Biochemist: What is the target, and what are we starting from?

Structural biologist: It is a protein from archaeal ribonuclease P, the enzyme that trims precursor transfer RNAs. The binder is a nanobody.

Target sequence: MPRSRSKKNRRKQRAHAHSAHLSSLLLDSSMPMAVRHNAARHLRKVSMRHRISLISSINHAICRNCQSALIPGKSSRVRIRSGIRCTTCLNCGHVRRFGSQSKSGGGYDF

Starting nanobody: QVQLQESGGGLVQPGGSLRLSCAASGFTVSDYLMGWFRQAPGKEREFVAASYSRGGSTNYADSVKGRFTISTDNAKNTVYLQMNSLNSGDTAVYYCAAGGVLFGGGARPEQYVYWGQGTQVTVSS

A model of the two together, with the target as the first chain:
């Protein structure tokens, strides 16, 4: 099954392949946290390099300030305050809020 | 090594139903964008459905919306495509694919890294 190819398609294909590999490291609980943190940082770099957003589940697992992996109970703390989920990065202290008051960044599926 | 193995294709009458399966090995389907594409003879490959199972999000081509359902069974590491109310326009080779975590809705083939061999679905009276 051949795919249509151009320079732009090959570059985007490699970005998607790289994002798949990095996400597998980020989400693998058997990996050392240093590996998971590095995967998070690289995922953000890939997203920025290609100007394509990460899907919400991965985006929410990366600290906006220091780009560390946000793993509840290991590198992040999750609390509910007034109906809003607050995730604190334990590496830098940055707090991100999710809920009815969070800004919806995505108009995309996923 | 990553493999996608499709099954469940066949001959079916108009109005009938089929369920396609895509068994995955070498990765966990719940962590990835999973998609179905199809290609009829003489036509370009077209998007059918996509799922990113961690978020539970799905996307469907307009031509199959309401008739087809993509789903996953994480215990079996398998993605399904339930196809109902089939018509002759659904005749094609159906391909399963796995991709990454960058946005795009799942409709573009370049979002996908691994592809299955395809399974033939034929709708004829």
């Amino acid at each position: 099954m051949p795919r249509s190819r151009s320079k732009k398609n090959r570059r985007k294909q490699r970005a998607h392949a790289h994002s798949a590999h990095l996400s597998s490291l980020l989400l693998d609980s058997s990996m050392p946290m240093a590996v998971r943190h590095n995967a998070a940082r690289h995922l953000r770099k890939v997203s920025m390099r290609h100007r394509i957003s990460l899907i919400s589940s991965i985006n929410h697992a990366i600290c906006r300030n220091c780009q560390s992996a946000l793993i509840p109970g290991k590198s992040s703390r999750v609390r509910i305050r007034s109906g809003i989920r607050c995730t604190t990065c334990l590496n830098c202290g940055h707090v991100r809020r999710f809920g009815s008051q969070s800004k919806s960044g995505g108009g995309y599926d996923f | 090594q990553v493999q996608l193995q499709e099954s469940g294709g066949g001959l079916v009458q108009p109005g009938g139903s089929l369920r396609l399966s895509c068994a995955a090995s070498g990765f966990t389907v719940s962590d990835y964008l999973m998609g179905w594409f199809r290609q009829a003879p003489g036509k370009e490959r077209e998007f059918v459905a996509a799922s990113y199972s961690r978020g539970g999000s799905t996307n469907y081509a307009d031509s199959v919306k309401g008739r087809f359902t993509i789903s996953t069974d994480n215990a079996k590491n398998t993605v399904y495509l339930q196809m109902n109310s089939l018509n002759s326009g659904d005749t094609a080779v159906y391909y399963c694919a796995a991709g990454g975590v960058l946005f795009g809705g799942g409709a573009r083939p370049e979002q996908y890294v691994y592809w299955g061999q395809g399974t033939q679905v034929t709708v004829s009276s």

Numbering runs sequentially along each chain, without an antibody scheme. The structures and every effect on binding are computed predictions, with nothing measured.

Biochemist: Where is the site?

Structural biologist: It spans the target's helical stretch from Lys12 to Leu27, the region from Leu43 to Ile58, and the tail ending at Phe110. Each variant is compared with the working design, the best so far, which begins as the starting nanobody.

Biochemist: The binder's Arg54, in CDR2, rests against the target's Leu27. What does Arg54 to Trp do to predicted affinity?

Structural biologist: It lowers it sharply, and no reliable pose emerges. A rigid indole may not fit where arginine's flexible chain lies. Arg54 stays.

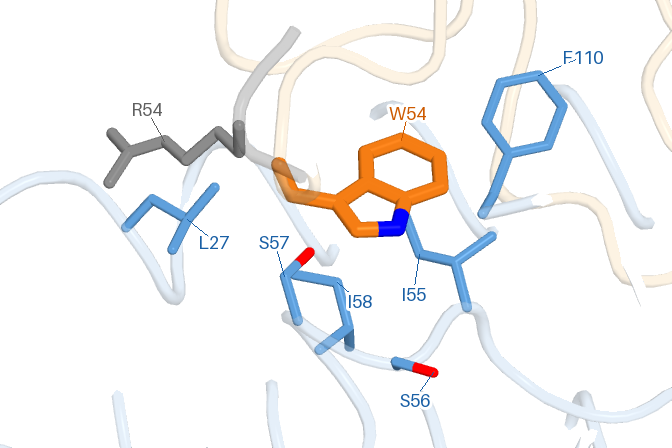
Arg54 to Trp, overlaid on the earlier pose near target Leu27 and Ile55, with the old side chain gray, the new one orange and target residues blue. Only one of the repeated predictions is pictured each time, with dashes for its possible hydrogen bonds; the text follows the consensus of the predictions, so the two can differ.

Biochemist: In CDR3, Val101 touches the target's Ser19, Ser23, Ile55 and Ile58, and its backbone hydrogen-bonds to Ser19 and Ile55. What happens to binding with Val101 to Phe?

Structural biologist: It likely goes down a long way, and the binder's placement becomes uncertain. With the backbone held at that spot, there is probably no room for a ring. Valine remains.

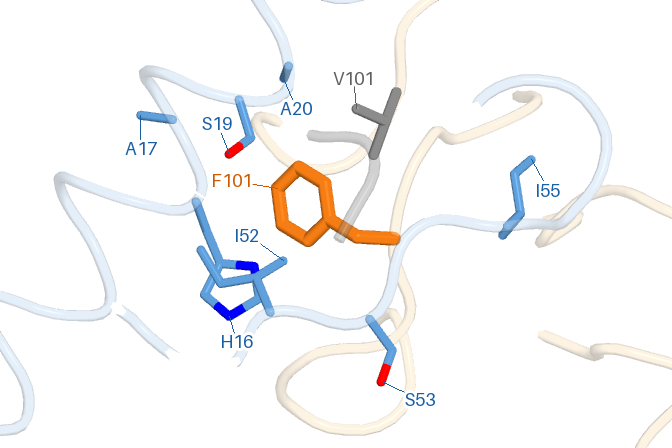
Val101 to Phe, with target Ser19, Ala20 and Ile55.

Biochemist: The binder's Gly104, also in CDR3, has no consistent contact. Might the Gly104 to Arg variant be expected to bind more poorly?

Structural biologist: No, it should bind better, and it becomes the working design. The pose shifts, and arginine lies against the target's Ser53 and hydrogen-bonds to Ser56. The binder's Tyr52 gains target Ile58, while its Phe103 stops packing against target Ser53, Tyr108 and Asp109. A long polar side chain plausibly reaches partners that glycine cannot.

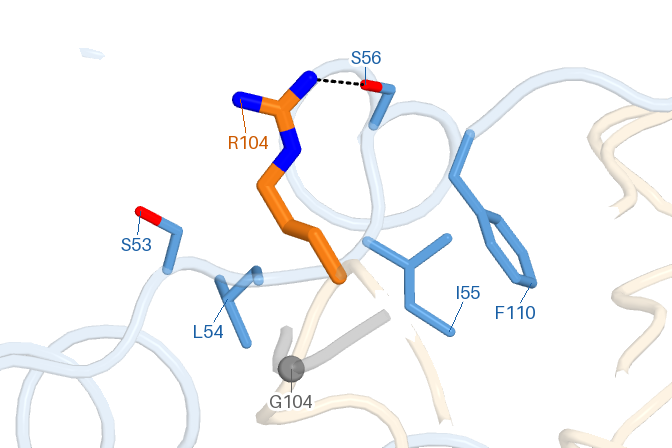
Gly104 to Arg, with the old binder overlaid on the new pose beside target Ser53 and Ser56.

Biochemist: Next come Val101 to Trp, Arg104 to Gln and Glu110 to Thr together. The first two have the contacts just described, and the binder's Glu110 only grazes target Gln13 and His16. Are they a help, a hindrance or neither?

Structural biologist: A major hindrance, by prediction, with no dependable pose, so none is kept. Crowding at 101 would fit the phenylalanine result, but the three effects cannot be separated.

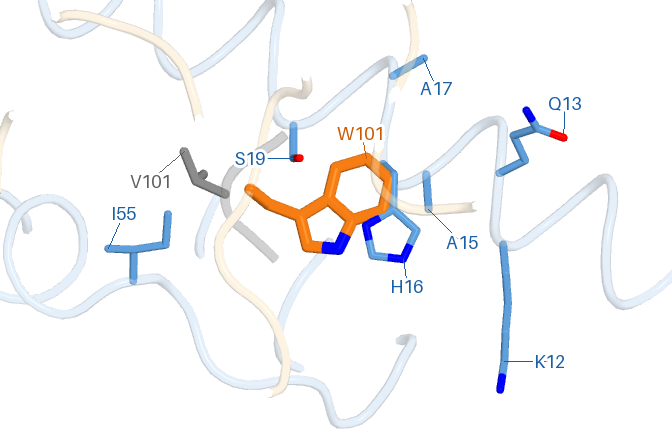
Val101 to Trp, overlaid on the earlier pose near target His16, Ser19 and Ile55.

Biochemist: Gly100 in CDR3 brushes the target's His16, Ser19 and Ala20. Does Gly100 to Met make the association less stable?

Structural biologist: Yes, the modelled association is far less stable and has no settled geometry. The loop may pass too close to the helix for a side chain, or need glycine's backbone freedom. Glycine is retained.

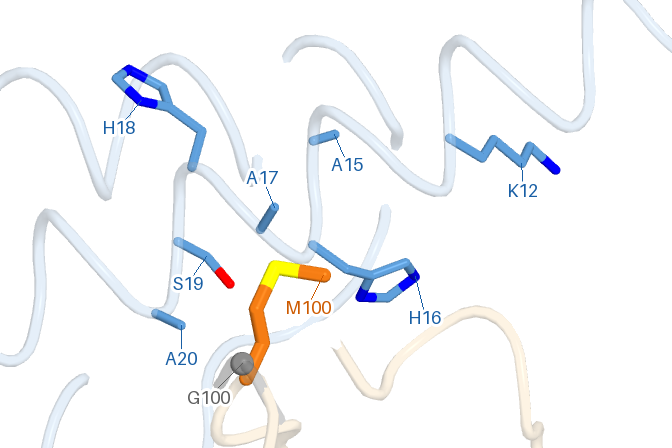
Gly100 to Met, overlaid on the earlier pose beside target His16, Ser19 and Ala20.

Biochemist: Further along CDR3, Gly106 makes no lasting contact. What does Gly106 to Asn do to affinity?

Structural biologist: It raises predicted affinity greatly and joins the working design. Asparagine packs against the target's Tyr108 and Phe110, and hydrogen-bonds to the Tyr108 backbone through both its side chain and its own backbone. That probably secures the target's tail.

The pose moves too. The binder's Tyr52 now hydrogen-bonds to target Ser23 and touches Leu27. The binder's Tyr32 picks up target Ala17, which its Val113 releases, and its Gln111 loosens from target His16.

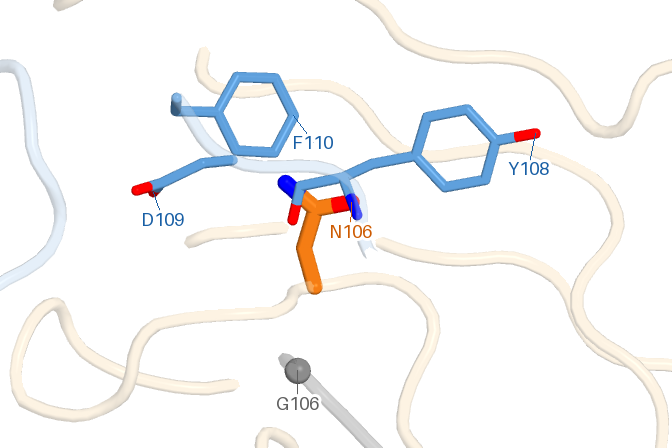
Gly106 to Asn, with target Tyr108, Asp109 and Phe110.

Biochemist: In CDR1, Asp31 now sits against the target's Ser24. What happens to binding with Asp31 to Asn?

Structural biologist: It likely falls steeply, so aspartate stays. Asparagine still touches Ser24, and the contacts do not explain the drop.

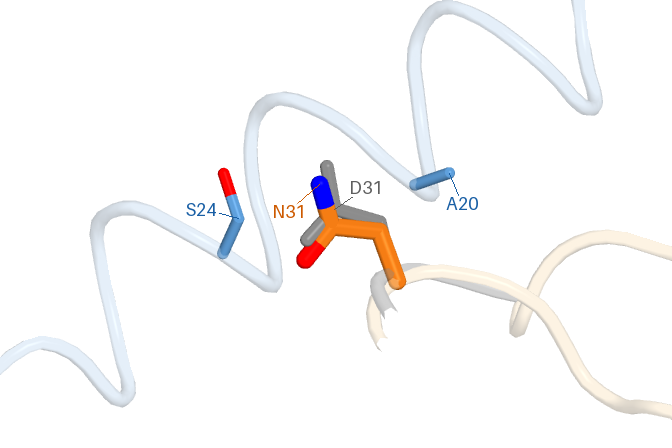
Asp31 to Asn, near target Ala20 and Ser24.

Biochemist: The binder's Phe103 is left with a backbone-to-backbone hydrogen bond to target Ser53. Should we expect poorer binding from Phe103 to Ser?

Structural biologist: No, binding should be similar. Serine keeps that bond, which suggests the ring contributes little in this pose. The working design is unchanged.

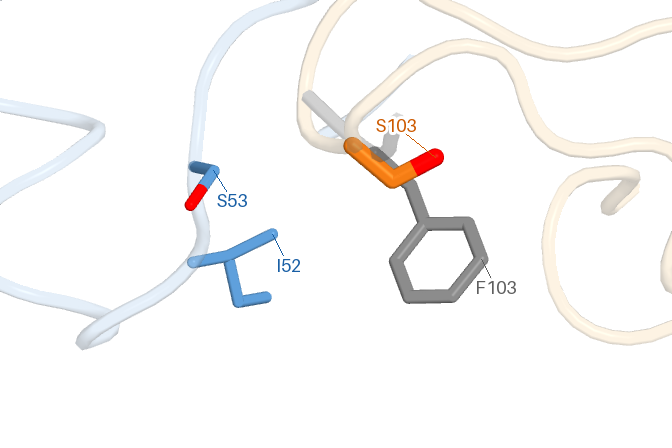
Phe103 to Ser, beside target Ile52 and Ser53.

Biochemist: Now take Asp31 to Thr, Gln111 to Tyr and Tyr114 to Val. Asp31 meets target Ser24, Gln111 skims His16 and Ile55, and Tyr114 rests on Gln13. What is your verdict on the set?

Structural biologist: A large predicted hindrance, and it is dropped. Without a trustworthy pose or these substitutions taken singly, I cannot say which is responsible.

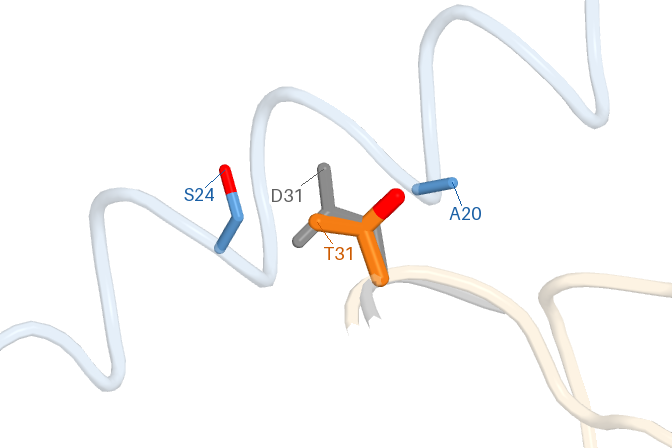
Asp31 to Thr, overlaid on the earlier pose near target Ala20 and Ser24.

Biochemist: Tyr52 in CDR2 hydrogen-bonds to the target's Ser23 and packs against Leu27, Ile55 and Phe110. Does Tyr52 to Phe destabilize the association?

Structural biologist: Yes, considerably, in the prediction, so tyrosine stays. Phenylalanine keeps Ile55 and Phe110 but loses Ser23 and Leu27. The binder's Tyr32 also leaves target Ala17, and its Leu102 leaves target His16 and Ile52. The cost may come from this wider loosening more than from the one hydrogen bond.

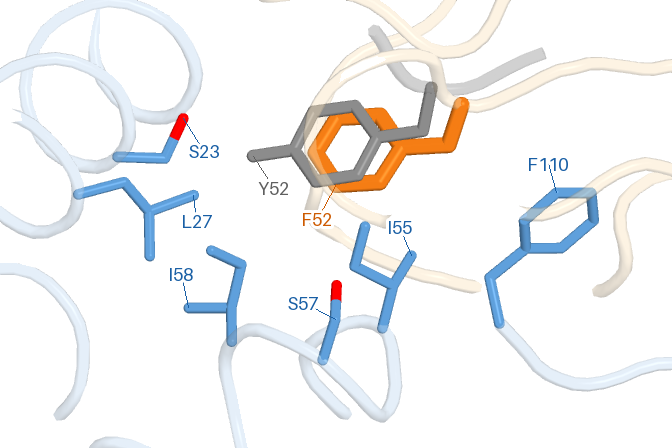
Tyr52 to Phe, among target Ser23, Leu27, Ile55 and Phe110.

Biochemist: Back to the binder's Asp31, against target Ser24. What does Asp31 to Ile do to affinity?

Structural biologist: Nothing meaningful; predicted affinity holds steady, and it is not adopted. Isoleucine touches the target's Ala20 as well as Ser24. A negative charge therefore seems dispensable here, which leaves the asparagine result unexplained.

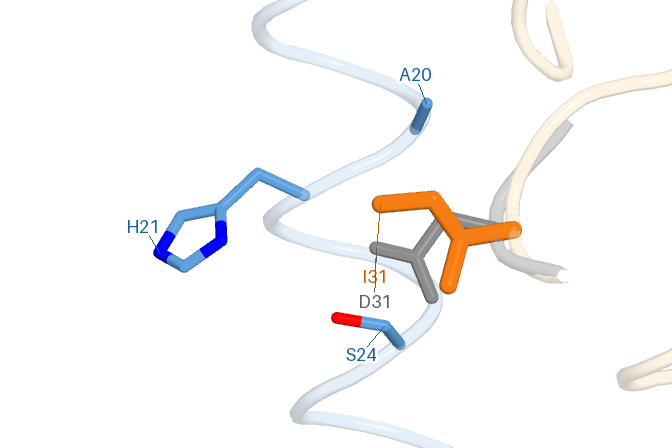
Asp31 to Ile, near target Ala20, His21 and Ser24.

Biochemist: The next variant combines Tyr52 to Phe, Leu102 to Phe and Gly105 to Asp. Tyr52 has its Ser23 bond and nonpolar contacts, Leu102 nestles among target Ala15, His16, Ser19, Val46 and Ile52, and Gly105 hardly reaches Tyr108. What happens to binding?

Structural biologist: It likely stays put, and so does the working design. Phe52 holds on to target Leu27 this time. Phe102 keeps leucine's partners and adds Leu54, while Asp105 touches target Gly107 and hydrogen-bonds to the Tyr108 backbone. The binder's Phe103 also regains packing on target Ser53. The accompanying substitutions appear to offset the cost of Phe52, though neither can be credited alone.

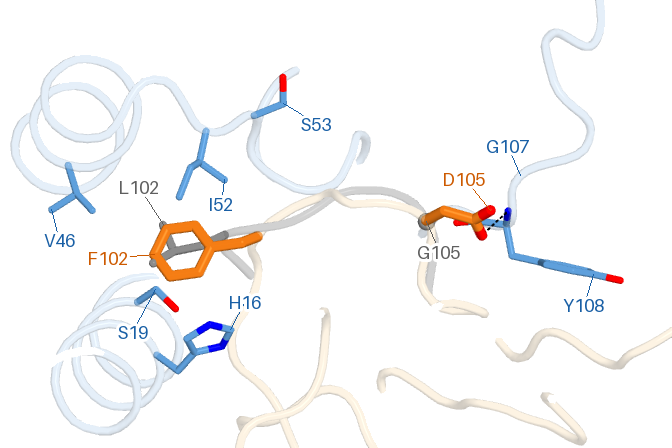
Leu102 to Phe and Gly105 to Asp, with target His16, Val46, Ile52, Gly107 and Tyr108.

Biochemist: With the binder's Leu102 in that same pocket, might Leu102 to Pro be expected to bind more poorly?

Structural biologist: Yes, much poorer binding is expected, with no convincing pose. Proline probably underfills the pocket and constrains the backbone between two hydrogen-bonded neighbours. Leucine is kept.

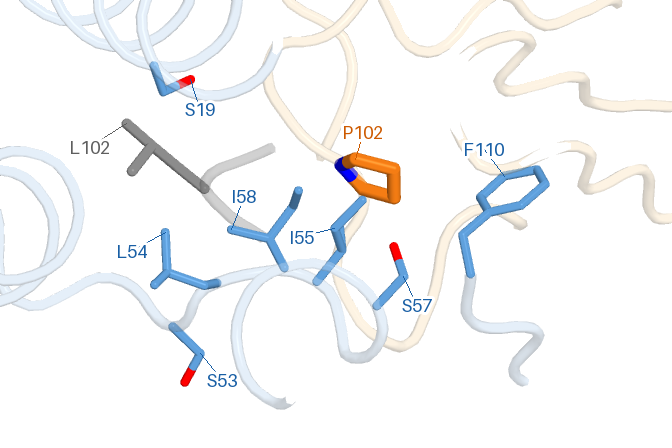
Leu102 to Pro, overlaid on the earlier pose near target Ser19, Ser53, Leu54 and Ile55.

Biochemist: Gln111 in CDR3 only skims the target's His16 and Ile55. Is Gln111 to Asp a help, a hindrance or neither?

Structural biologist: Neither, really, in the prediction, so glutamine remains. Aspartate just grazes His16, as suits a peripheral position. Elsewhere the binder's Phe103 takes up target Phe110 and its Tyr52 lets go of it. The binder's Leu33 loses target Ile55, and its Asn106 loses the backbone-to-backbone bond with target Tyr108, all at little apparent cost.

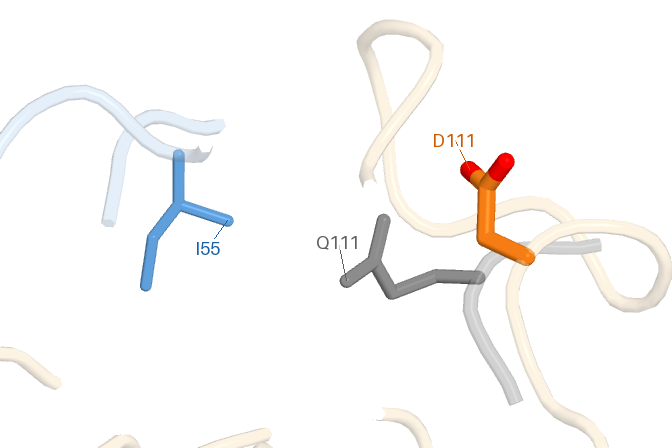
Gln111 to Asp, near target Ile55.

Biochemist: Consider Leu33 to Ile, Tyr52 to Trp and Phe103 to Ser together. Leu33, in CDR1, touches target Ile55 and Phe110. Tyr52 shares those and adds Leu27 and the Ser23 bond, and Phe103 has its backbone bond to Ser53. Is the association less stable?

Structural biologist: No, it is predicted to be more stable, and all three enter the working design. Ile33 and Ser103 preserve the old contacts. Trp52 gives up the Ser23 bond but covers the target's Leu27, Ile55, Ser57, Ile58 and Phe110, while the binder's Asp31 leaves target Ser24. Better fit over this largely nonpolar patch is plausible, but the gain belongs to the combination.

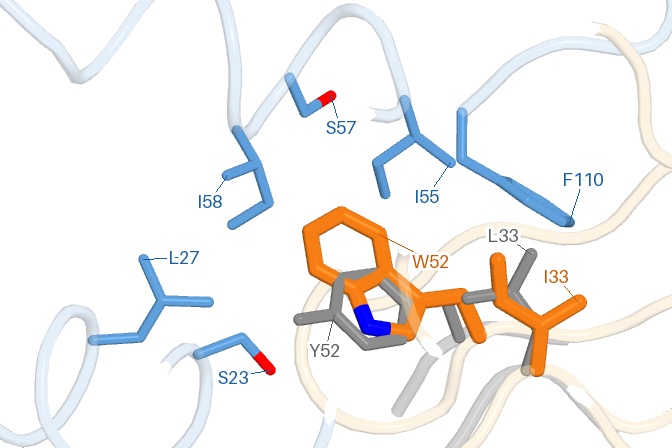
Tyr52 to Trp and Leu33 to Ile, with target Leu27, Ile55, Ile58 and Phe110.

Biochemist: What do Asp31 to Glu, Gly100 to Arg and Val113 to Ala do to affinity? Asp31 now touches target Ala20, and Gly100's backbone hydrogen-bonds to His16. Val113 lies against Lys12, Gln13 and His16, with a backbone bond to Gln13.

Structural biologist: They lower predicted affinity drastically and leave the pose unresolved, so none is carried forward. Bulk at 100 is a suspect, given methionine, but the other two could contribute.

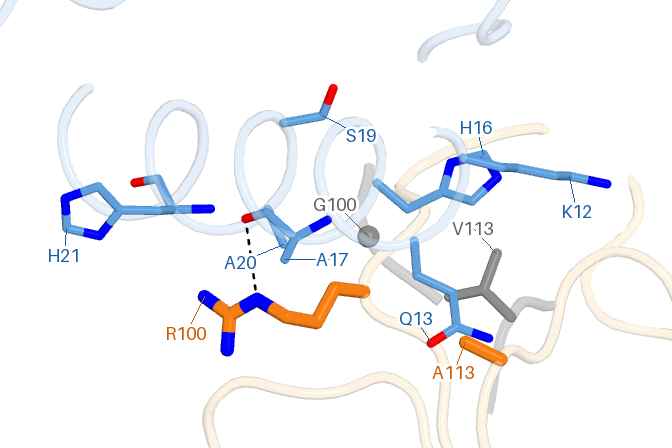
Gly100 to Arg and Val113 to Ala, overlaid on the earlier pose near target Lys12, Gln13 and His16.

Biochemist: The binder's Trp52 spans target Leu27, Ile55, Ser57, Ile58 and Phe110. What happens to binding with Trp52 to Tyr?

Structural biologist: It likely stays about level, and tryptophan is retained. Tyrosine loses Ser57 and Ile58 but restores the Ser23 bond. The binder's Asp31 returns to target Ser24, and its Arg104 hydrogen-bonds to the backbone of target Arg51. Packing and hydrogen bonding seem to trade evenly, so tryptophan alone is unlikely to explain the earlier gain.

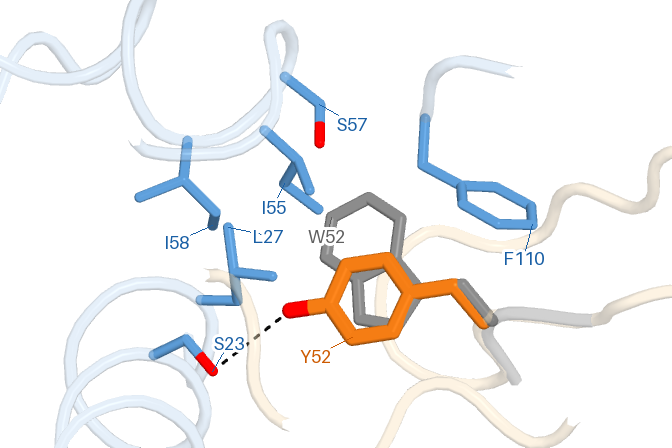
Trp52 to Tyr, with target Ser23, Leu27, Ile55, Ile58 and Phe110.

Biochemist: Which design comes out best overall?

Structural biologist: The one carrying Leu33 to Ile, Tyr52 to Trp, Phe103 to Ser, Gly104 to Arg and Gly106 to Asn. It is predicted to bind far better than the start, with a confidently modelled interface.

Final nanobody: QVQLQESGGGLVQPGGSLRLSCAASGFTVSDYIMGWFRQAPGKEREFVAASWSRGGSTNYADSVKGRFTISTDNAKNTVYLQMNSLNSGDTAVYYCAAGGVLSRGNARPEQYVYWGQGTQVTVSS

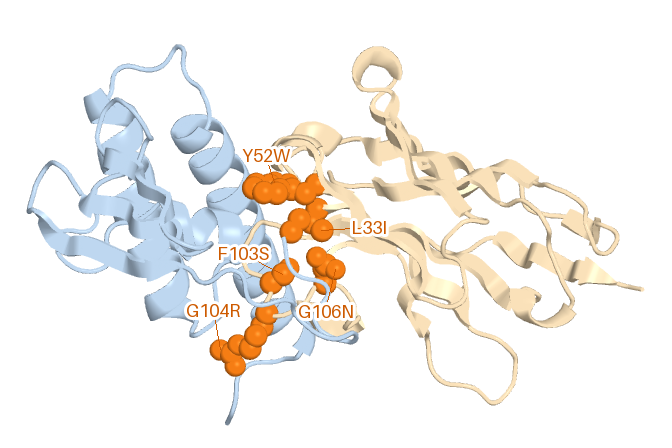
The whole final complex, target pale blue and binder pale orange, with side chains that differ from the start as orange spheres.

Biochemist: So what does this target want from a binder?

Structural biologist: The predictions favor a CDR3 fitted closely between the target's first helix and its Ile52 to Ile58 stretch. That means glycine at binder position 100, compact valine at 101 and a sizeable nonpolar residue at 102, where leucine serves and phenylalanine is tolerated in combination. Position 103 contributes its backbone, so serine suffices. Polar side chains are favored at 104 and 106, with arginine by target Ser53 and asparagine on the tail at Tyr108 and Phe110.

The target's Leu27, Ile55 and Phe110 patch suits tryptophan or tyrosine at binder position 52, with leucine or isoleucine alongside at 33. The predictions argue against bulk at 100 or 101, proline at 102, tryptophan at 54, asparagine at 31, and phenylalanine at 52 as a lone substitution.